# Review of a minibinder against an HTH merR-type domain-containing protein

Target, an HTH merR-type domain-containing protein from the Patescibacteria group (possibly a single domain of it): MTTQQEQEQYLRRGRLLNQLERGNSISETDSAWFLGINTKTLNSWFHSGLLSPGRVVTSGGRGLGLINYNAEQLARAAVIQGLKRTPRYTGDDIRAALREPGYLSHYRDLIPAELHQMLGLTDKIS

Starting binder, 69 residues: SNEEEKLKRKKLLKKLAQKLDDDDVKGGKRYGKRQIERSKKIPDPKEREKRYELALERAEVLEEVAEER

Here is the predicted structure of the unmutated complex.
Amino acid sequence: MTTQQEQEQYLRRGRLLNQLERGNSISETDSAWFLGINTKTLNSWFHSGLLSPGRVVTSGGRGLGLINYNAEQLARAAVIQGLKRTPRYTGDDIRAALREPGYLSHYRDLIPAELHQMLGLTDKIS
Amino acid sequence: SNEEEKLKRKKLLKKLAQKLDDDDVKGGKRYGKRQIERSKKIPDPKEREKRYELALERAEVLEEVAEER
Repeated sequence: MTTQQEQEQYLRRGRLLNQLERGNSISETDSAWFLGINTKTLNSWFHSGLLSPGRVVTSGGRGLGLINYNAEQLARAAVIQGLKRTPRYTGDDIRAALREPGYLSHYRDLIPAELHQMLGLTDKIS
Repeated sequence: SNEEEKLKRKKLLKKLAQKLDDDDVKGGKRYGKRQIERSKKIPDPKEREKRYELALERAEVLEEVAEER
């Protein structure tokens, strides 16, 4: 990866986090990039209901098939990804885990640390 | 040299950051400050120093861009 690409990714990540901290949702493409998840995989989780229990806001009134994700939904997607990497963890196990109250706090180590403060998942903030 | 490469990196980041609107510059400053604080918590001393220096370098550039606005 070139030095220019590294600086561009740094600035992109900063912009996306700023939007999320303000309570805005970001695009599905940006969400996939932020999490390092394939966009089609993220889309599949949304349409299967694994990801959709939270609110998803379509952009700009042309929202046929457009999906935006807020910070809570990004954290949920990160938990799903981490649990799918767990050996012998079935889809039913994942669904059960996601139904537990406070699951974001329980699985906070699977969530990008950058999201912890805005979601109330950390004890100390520097 | 290391100083020559550092200057080259800073000039490139500044060029890219100058294209951002004011909201994105503010976001970059906030993200940069958080990266400095996170780097201090890295357990490995070698990685901590490397990440801290890079985070400082980037934060300085974003401050320069913001001050020029």

The site lay mainly along the target's N-terminal helix, from T3 to R22, with E114 nearby. Binder helix 1 covered target T3, Q4, Q7, E8 and L11. Helix 2 set Y31 against target Y10, R13, G14 and L17, and formed salt bridges with target E21, R22 and E114. Helix 3 reached target Q7 and Y10 through R58.

All structures and outcomes here came from computational prediction, and none from an assay. Each mutant was made from and compared with the reference, meaning the best design so far, which at first was the starting binder.

1. Q35N shortened a glutamine in binder helix 2 that only grazed target Y10. The mutation was predicted to diminish binding sharply and was not kept. The mutant could not be placed on the target with confidence, and so faint an original contact did not explain so large a loss.

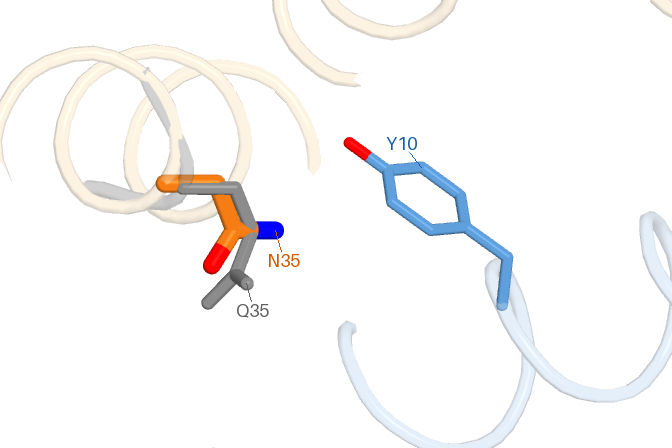
Q35N laid onto the reference pose, with the old side chain in gray, the new one in orange and target Y10 in blue. In every panel, a dashed line is a polar contact in that particular model; the description keeps to bonds found in a majority of the models.

2. G28V added a side chain in binder helix 2, where glycine had made no consistent target contact. It was predicted to boost binding greatly, and this mutant became the reference. V28 packed against target L11, G14 and R15, and binder L20 also gained contact with R15. Target G14 has no side chain, so valine probably filled a hollow left between the helices and buried nonpolar surface there.

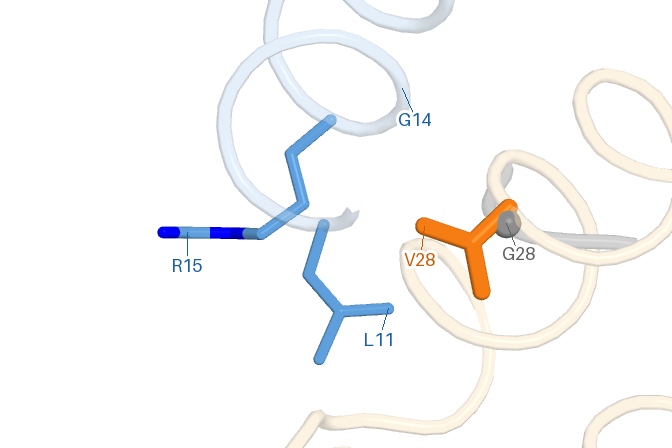
G28V beside target L11, G14 and R15.

3. L16E and R58N replaced a helix 1 leucine that lay against target Q7 and E8, and a helix 3 arginine that hydrogen-bonded to target Q7 and rested on Y10. The pair was predicted to diminish binding and was dropped. E16 only brushed target L11, while N58 kept the Y10 contact without the hydrogen bond. Binder L12 lost target T3 and Q4, and binder V28 traded target L11 for Y10. Either mutation could have loosened the fit around target Q7.

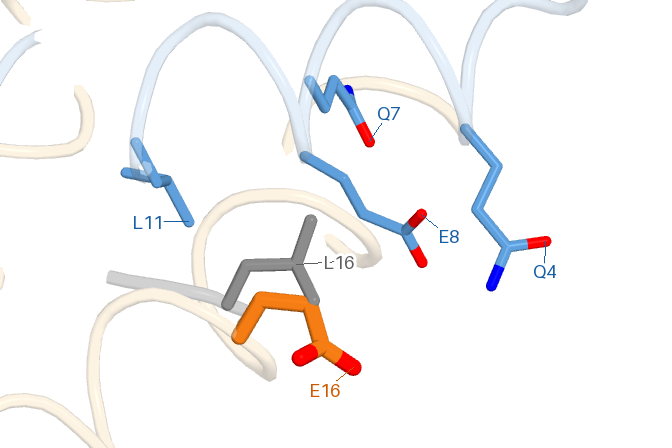
L16E with target Q4, Q7, E8 and L11.

4. D23E and V28T both fell in binder helix 2. D23 had hydrogen-bonded to target N18 and formed a salt bridge with R22, while V28 had contacted target L11, G14 and R15. Together they were predicted to diminish binding, so the reference stood. E23 kept the salt bridge but lost the bonds to N18, and T28 lost R15. The longer acid may have fitted less well, or threonine's hydroxyl may have been costly to bury.

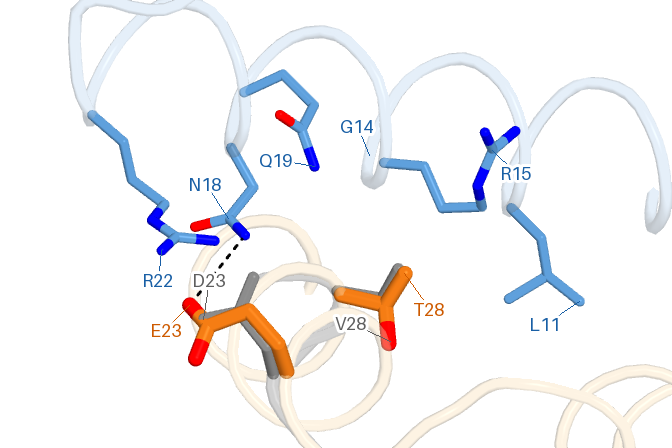
V28T and D23E near target L11, G14, R15, N18 and R22.

5. L13Q changed a helix 1 leucine seated on target Q7 and L11, and R38M changed a helix 2 arginine paired with target E114. Predicted binding was greatly diminished, and neither was retained. Q13 touched Q7 and made a backbone hydrogen bond to it but lost L11. M38 had no lasting contact, and binder R9 lost its backbone bond to target Q7. Both the lost nonpolar packing and the lost charge pair plausibly contributed.

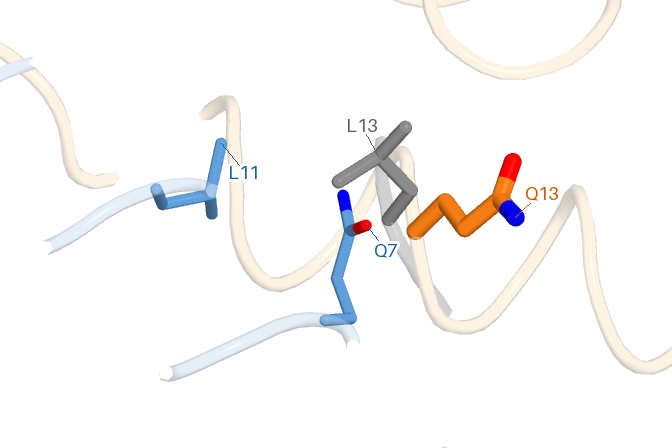
L13Q next to target Q7 and L11.

6. V28A and R58A trimmed the binder valine that sat on target L11, G14 and R15 and the arginine that engaged target Q7 and Y10. This was predicted to diminish binding severely, and the mutant was set aside. No reliable pose emerged. Removing side-chain bulk at two parts of the interface probably left too little support, though the share of each mutation was unknown.

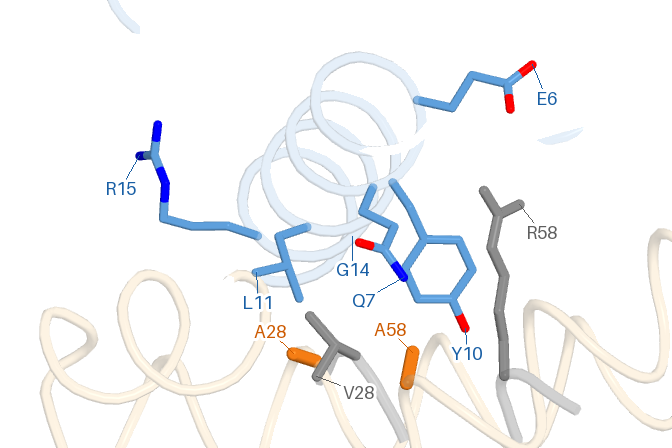
V28A and R58A with target Q7, Y10, L11, G14 and R15.

7. L16E alone replaced the binder leucine lying against target Q7 and E8. It was predicted to leave binding about the same, and the reference kept leucine. E16 hydrogen-bonded to target Q4 and still packed against E8, so the new bond may have offset the repulsion between two nearby acids. This suggested that the loss in mutant 3 came from R58N or from the combination.

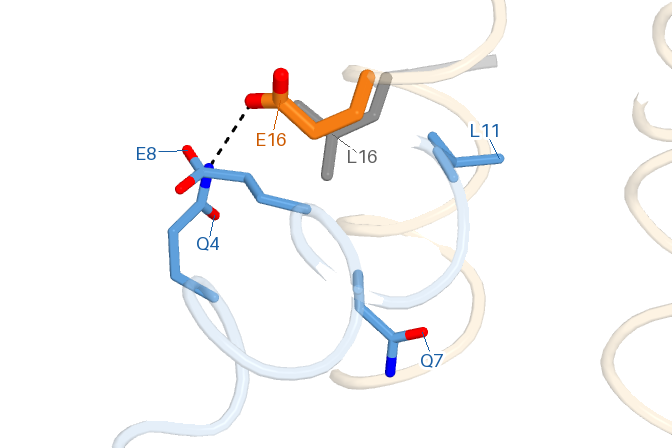
L16E among target Q4, Q7, E8 and L11.

8. L13K put a positive charge in binder helix 1, where leucine had covered target Q7 and L11. The mutation was predicted to diminish binding strongly and was discarded. The mutant had no dependable placement on the target. As with the glutamine in mutant 5, a polar end group was probably a poor partner for target L11, and here the loss could be traced to position 13 alone.

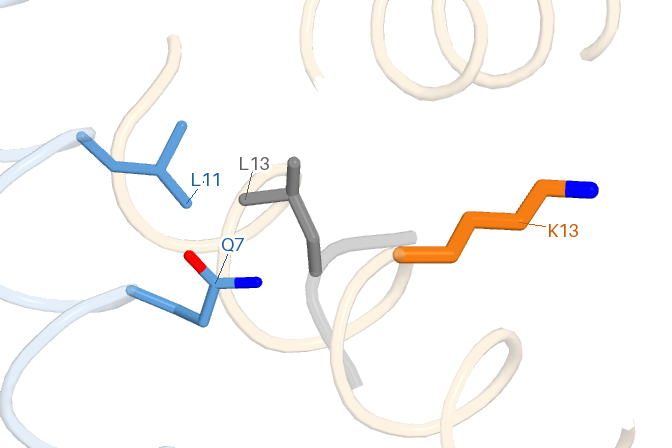
L13K overlaid on the reference pose beside target Q7 and L11.

9. Y31F removed the hydroxyl from the helix 2 tyrosine that lay against target Y10, R13, G14 and L17. Predicted binding was essentially unchanged, as was the reference. F31 kept all four contacts, which suggested that the aromatic ring did the packing and the hydroxyl added little.

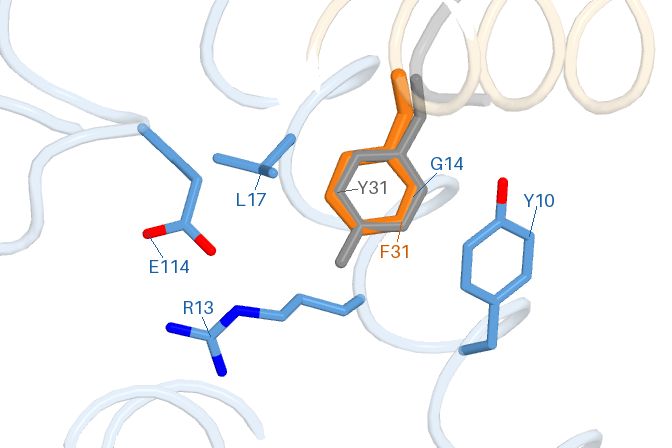
Y31F against target Y10, R13, G14 and L17.

10. L20F enlarged a binder loop residue that touched target R15, and Y31F again altered the ring on target Y10, R13, G14 and L17. The pair made no clear difference to predicted binding and was not carried forward. F20 reached both target L11 and R15, and F31 held its contacts. Binder A17 and Q35 also settled against target L11 and Y10, respectively. The loop apparently had room for a ring, but the added contacts brought no evident benefit.

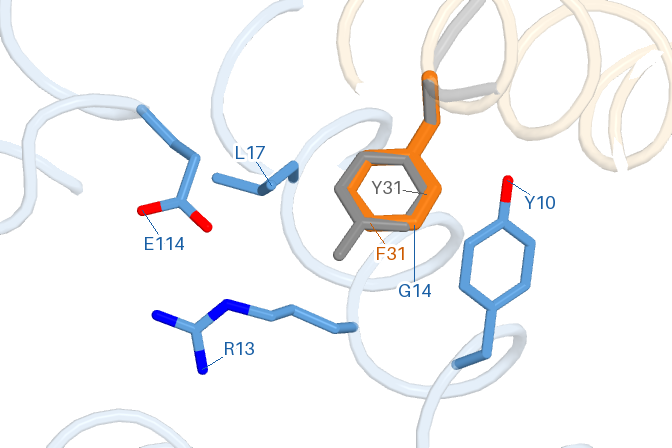
Y31F in the double mutant, with target Y10, R13, G14 and L17.

11. A17N replaced a helix 1 alanine that just skimmed target L11, and came with Y31F at the ring contacting target Y10, R13, G14 and L17. The mutations were predicted to diminish binding greatly and were dropped. The complex could not be modelled confidently. Since Y31F alone had been neutral, A17N was the likelier cause, perhaps because a larger, polar side chain fitted poorly beside the target's leucine.

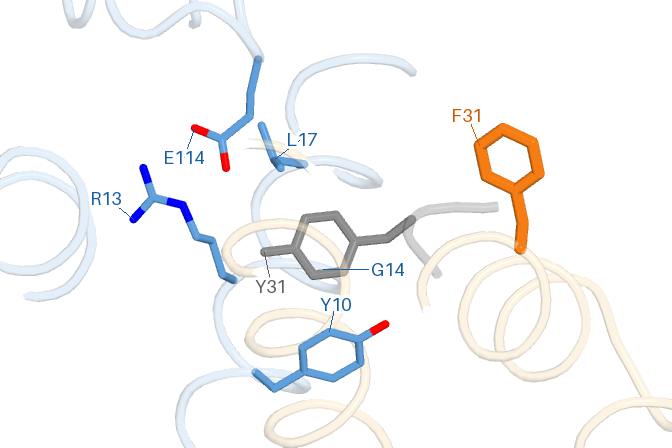
Y31F superimposed on the reference pose near target Y10, R13, G14 and L17.

12. A17F and L62K changed two binder residues in light contact with the target: A17 in helix 1 with L11, and L62 in helix 3 with Y10 and L11. Binding was predicted to diminish steeply, and the reference held. There was no trustworthy pose to inspect. Phenylalanine may have crowded a space suited to alanine, in line with mutant 11, or lysine may have brought charge into a nonpolar patch.

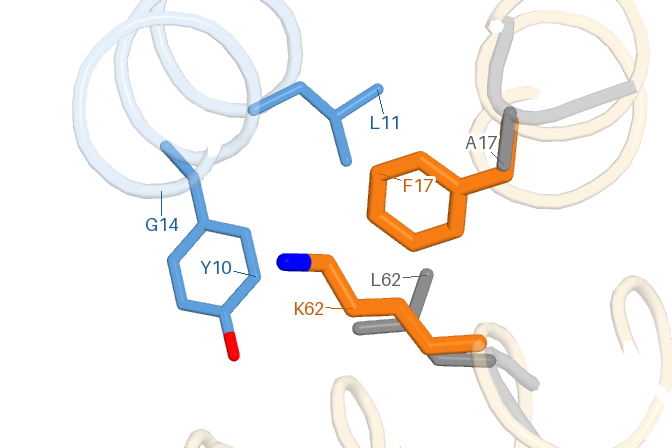
L62K and A17F laid onto the reference pose by target Y10, L11 and G14.

13. R30N replaced a helix 2 arginine that hydrogen-bonded to target N18 and formed a salt bridge with E21. Predicted binding stayed roughly level, and the mutation was not adopted. N30 made no persistent target contact, while binder Q35 gained packing against target Y10. The arginine seemed dispensable, possibly because binder R34 also paired with target E21.

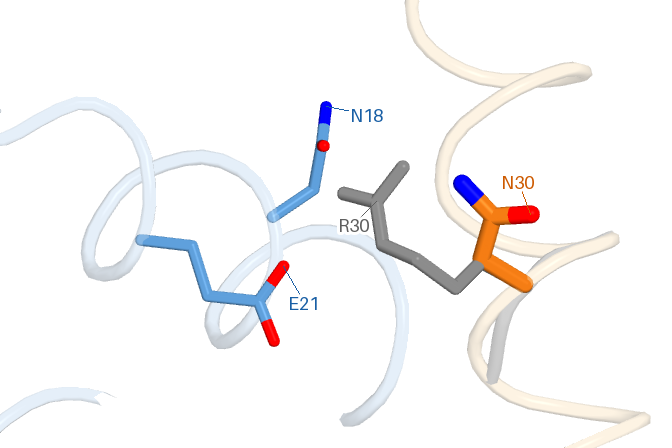
R30N with target N18 and E21.

14. R30F and R34H removed both helix 2 arginines that paired with target E21, the first of which also bonded to N18. They were predicted to diminish binding and were not kept. F30 scarcely reached E21, and H34 lay against target E114. Binder V28 exchanged target R15 for Y10, and binder A17 gained target L11. Set beside mutant 13, this suggested that E21 needed at least one positive partner, although R34H was not tried alone.

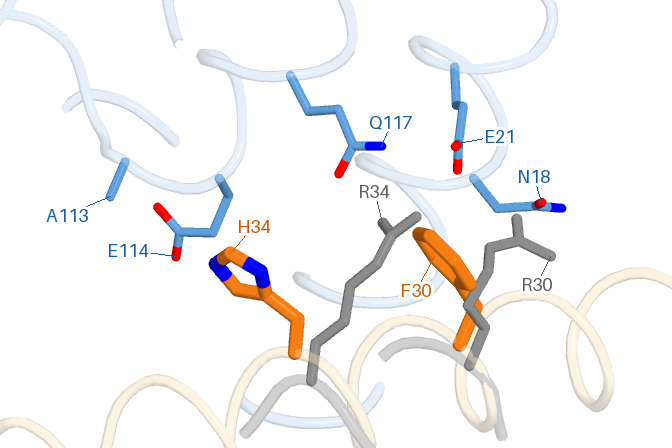
R34H and R30F near target N18, E21 and E114.

15. R9Y changed a helix 1 arginine that touched target T3 and made a backbone hydrogen bond to Q7, while R58A removed the helix 3 side chain engaging target Q7 and Y10. The combination was predicted to diminish binding heavily and was rejected. Y9 preserved its contacts, whereas A58 kept Y10 but lost the bond to Q7. Other contacts rearranged, including loss of the salt bridge between binder D24 and target R15. All three mutants lacking R58 had fared worse, which implicated it, but each carried a second mutation.

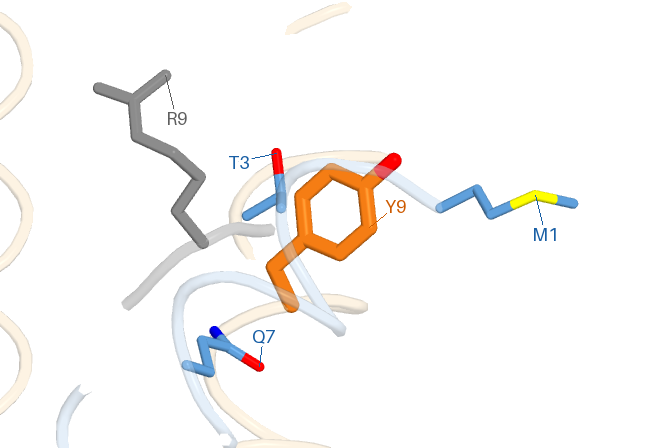
R9Y beside target M1, T3 and Q7.

16. D24Y replaced a helix 2 aspartate that both packed against target R15 and formed a salt bridge with it. This single mutation was predicted to diminish binding greatly, so aspartate stayed. Y24 still lay against R15 but could not pair with its charge. The negative charge was probably what mattered, though the ring's bulk may also have been unfavorable.

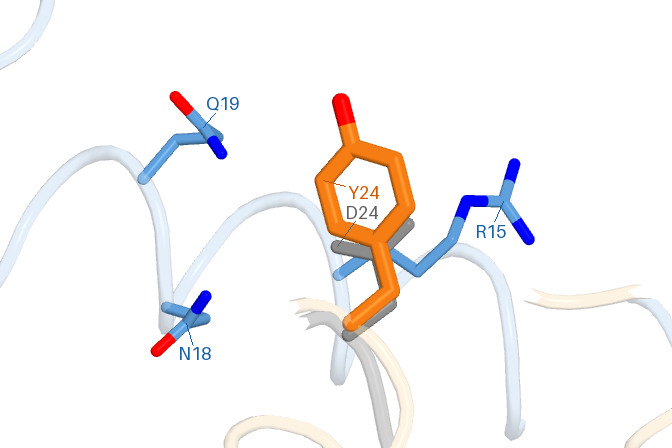
D24Y with target R15, N18 and Q19.

17. L12V shortened a helix 1 leucine resting on target T3, Q4 and Q7, and Y31F changed the ring on target Y10, R13, G14 and L17. The pair was predicted to boost binding, and the mutant became the reference. Both new residues kept the same target partners. Because Y31F alone had been neutral, the gain probably came from L12V or from the pairing. Valine may have sat more snugly, but the contacts did not explain the improvement.

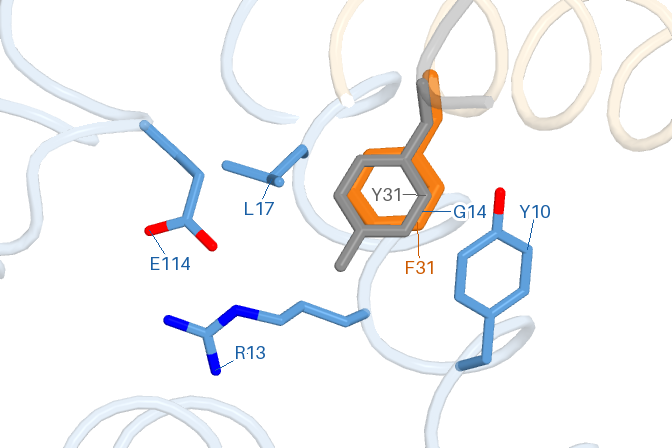
Y31F alongside target Y10, R13, G14 and L17.

The best design overall was mutant 17, which carried L12V, G28V and Y31F. Its interface was modelled with confidence, and the three mutations together were predicted to boost binding greatly over the start.

Final binder: SNEEEKLKRKKVLKKLAQKLDDDDVKGVKRFGKRQIERSKKIPDPKEREKRYELALERAEVLEEVAEER

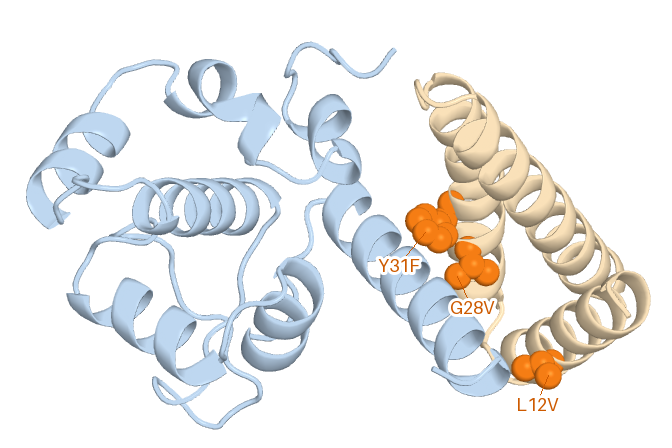
The final complex, with the target in pale blue, the binder in pale orange and the side chains changed by L12V, G28V and Y31F as orange spheres.

The predictions favored a nonpolar center over target Y10, L11 and G14. On the binder, that meant valine at 28, the clearest single gain, with leucine at 13 and either tyrosine or phenylalanine at 31. Valine at 12, alongside F31, suited the start of the target helix. Around this center, the predictions favored complementary polar groups: aspartate at 24 for target R15 and, less certainly, arginine at 58 for target Q7 and Y10 and at least one arginine facing target E21. Binder D23, R38 and L62 were changed only in pairs that fared worse, so keeping them was the cautious choice.

The changes to avoid, by the same predictions, were lysine at binder position 13, tyrosine in place of the acid at 24 and, for unclear reasons, asparagine at 35. Paired mutations also argued against enlarging A17 or making position 28 smaller or more polar. L16E, L20F and R30N were tolerated without a predicted gain.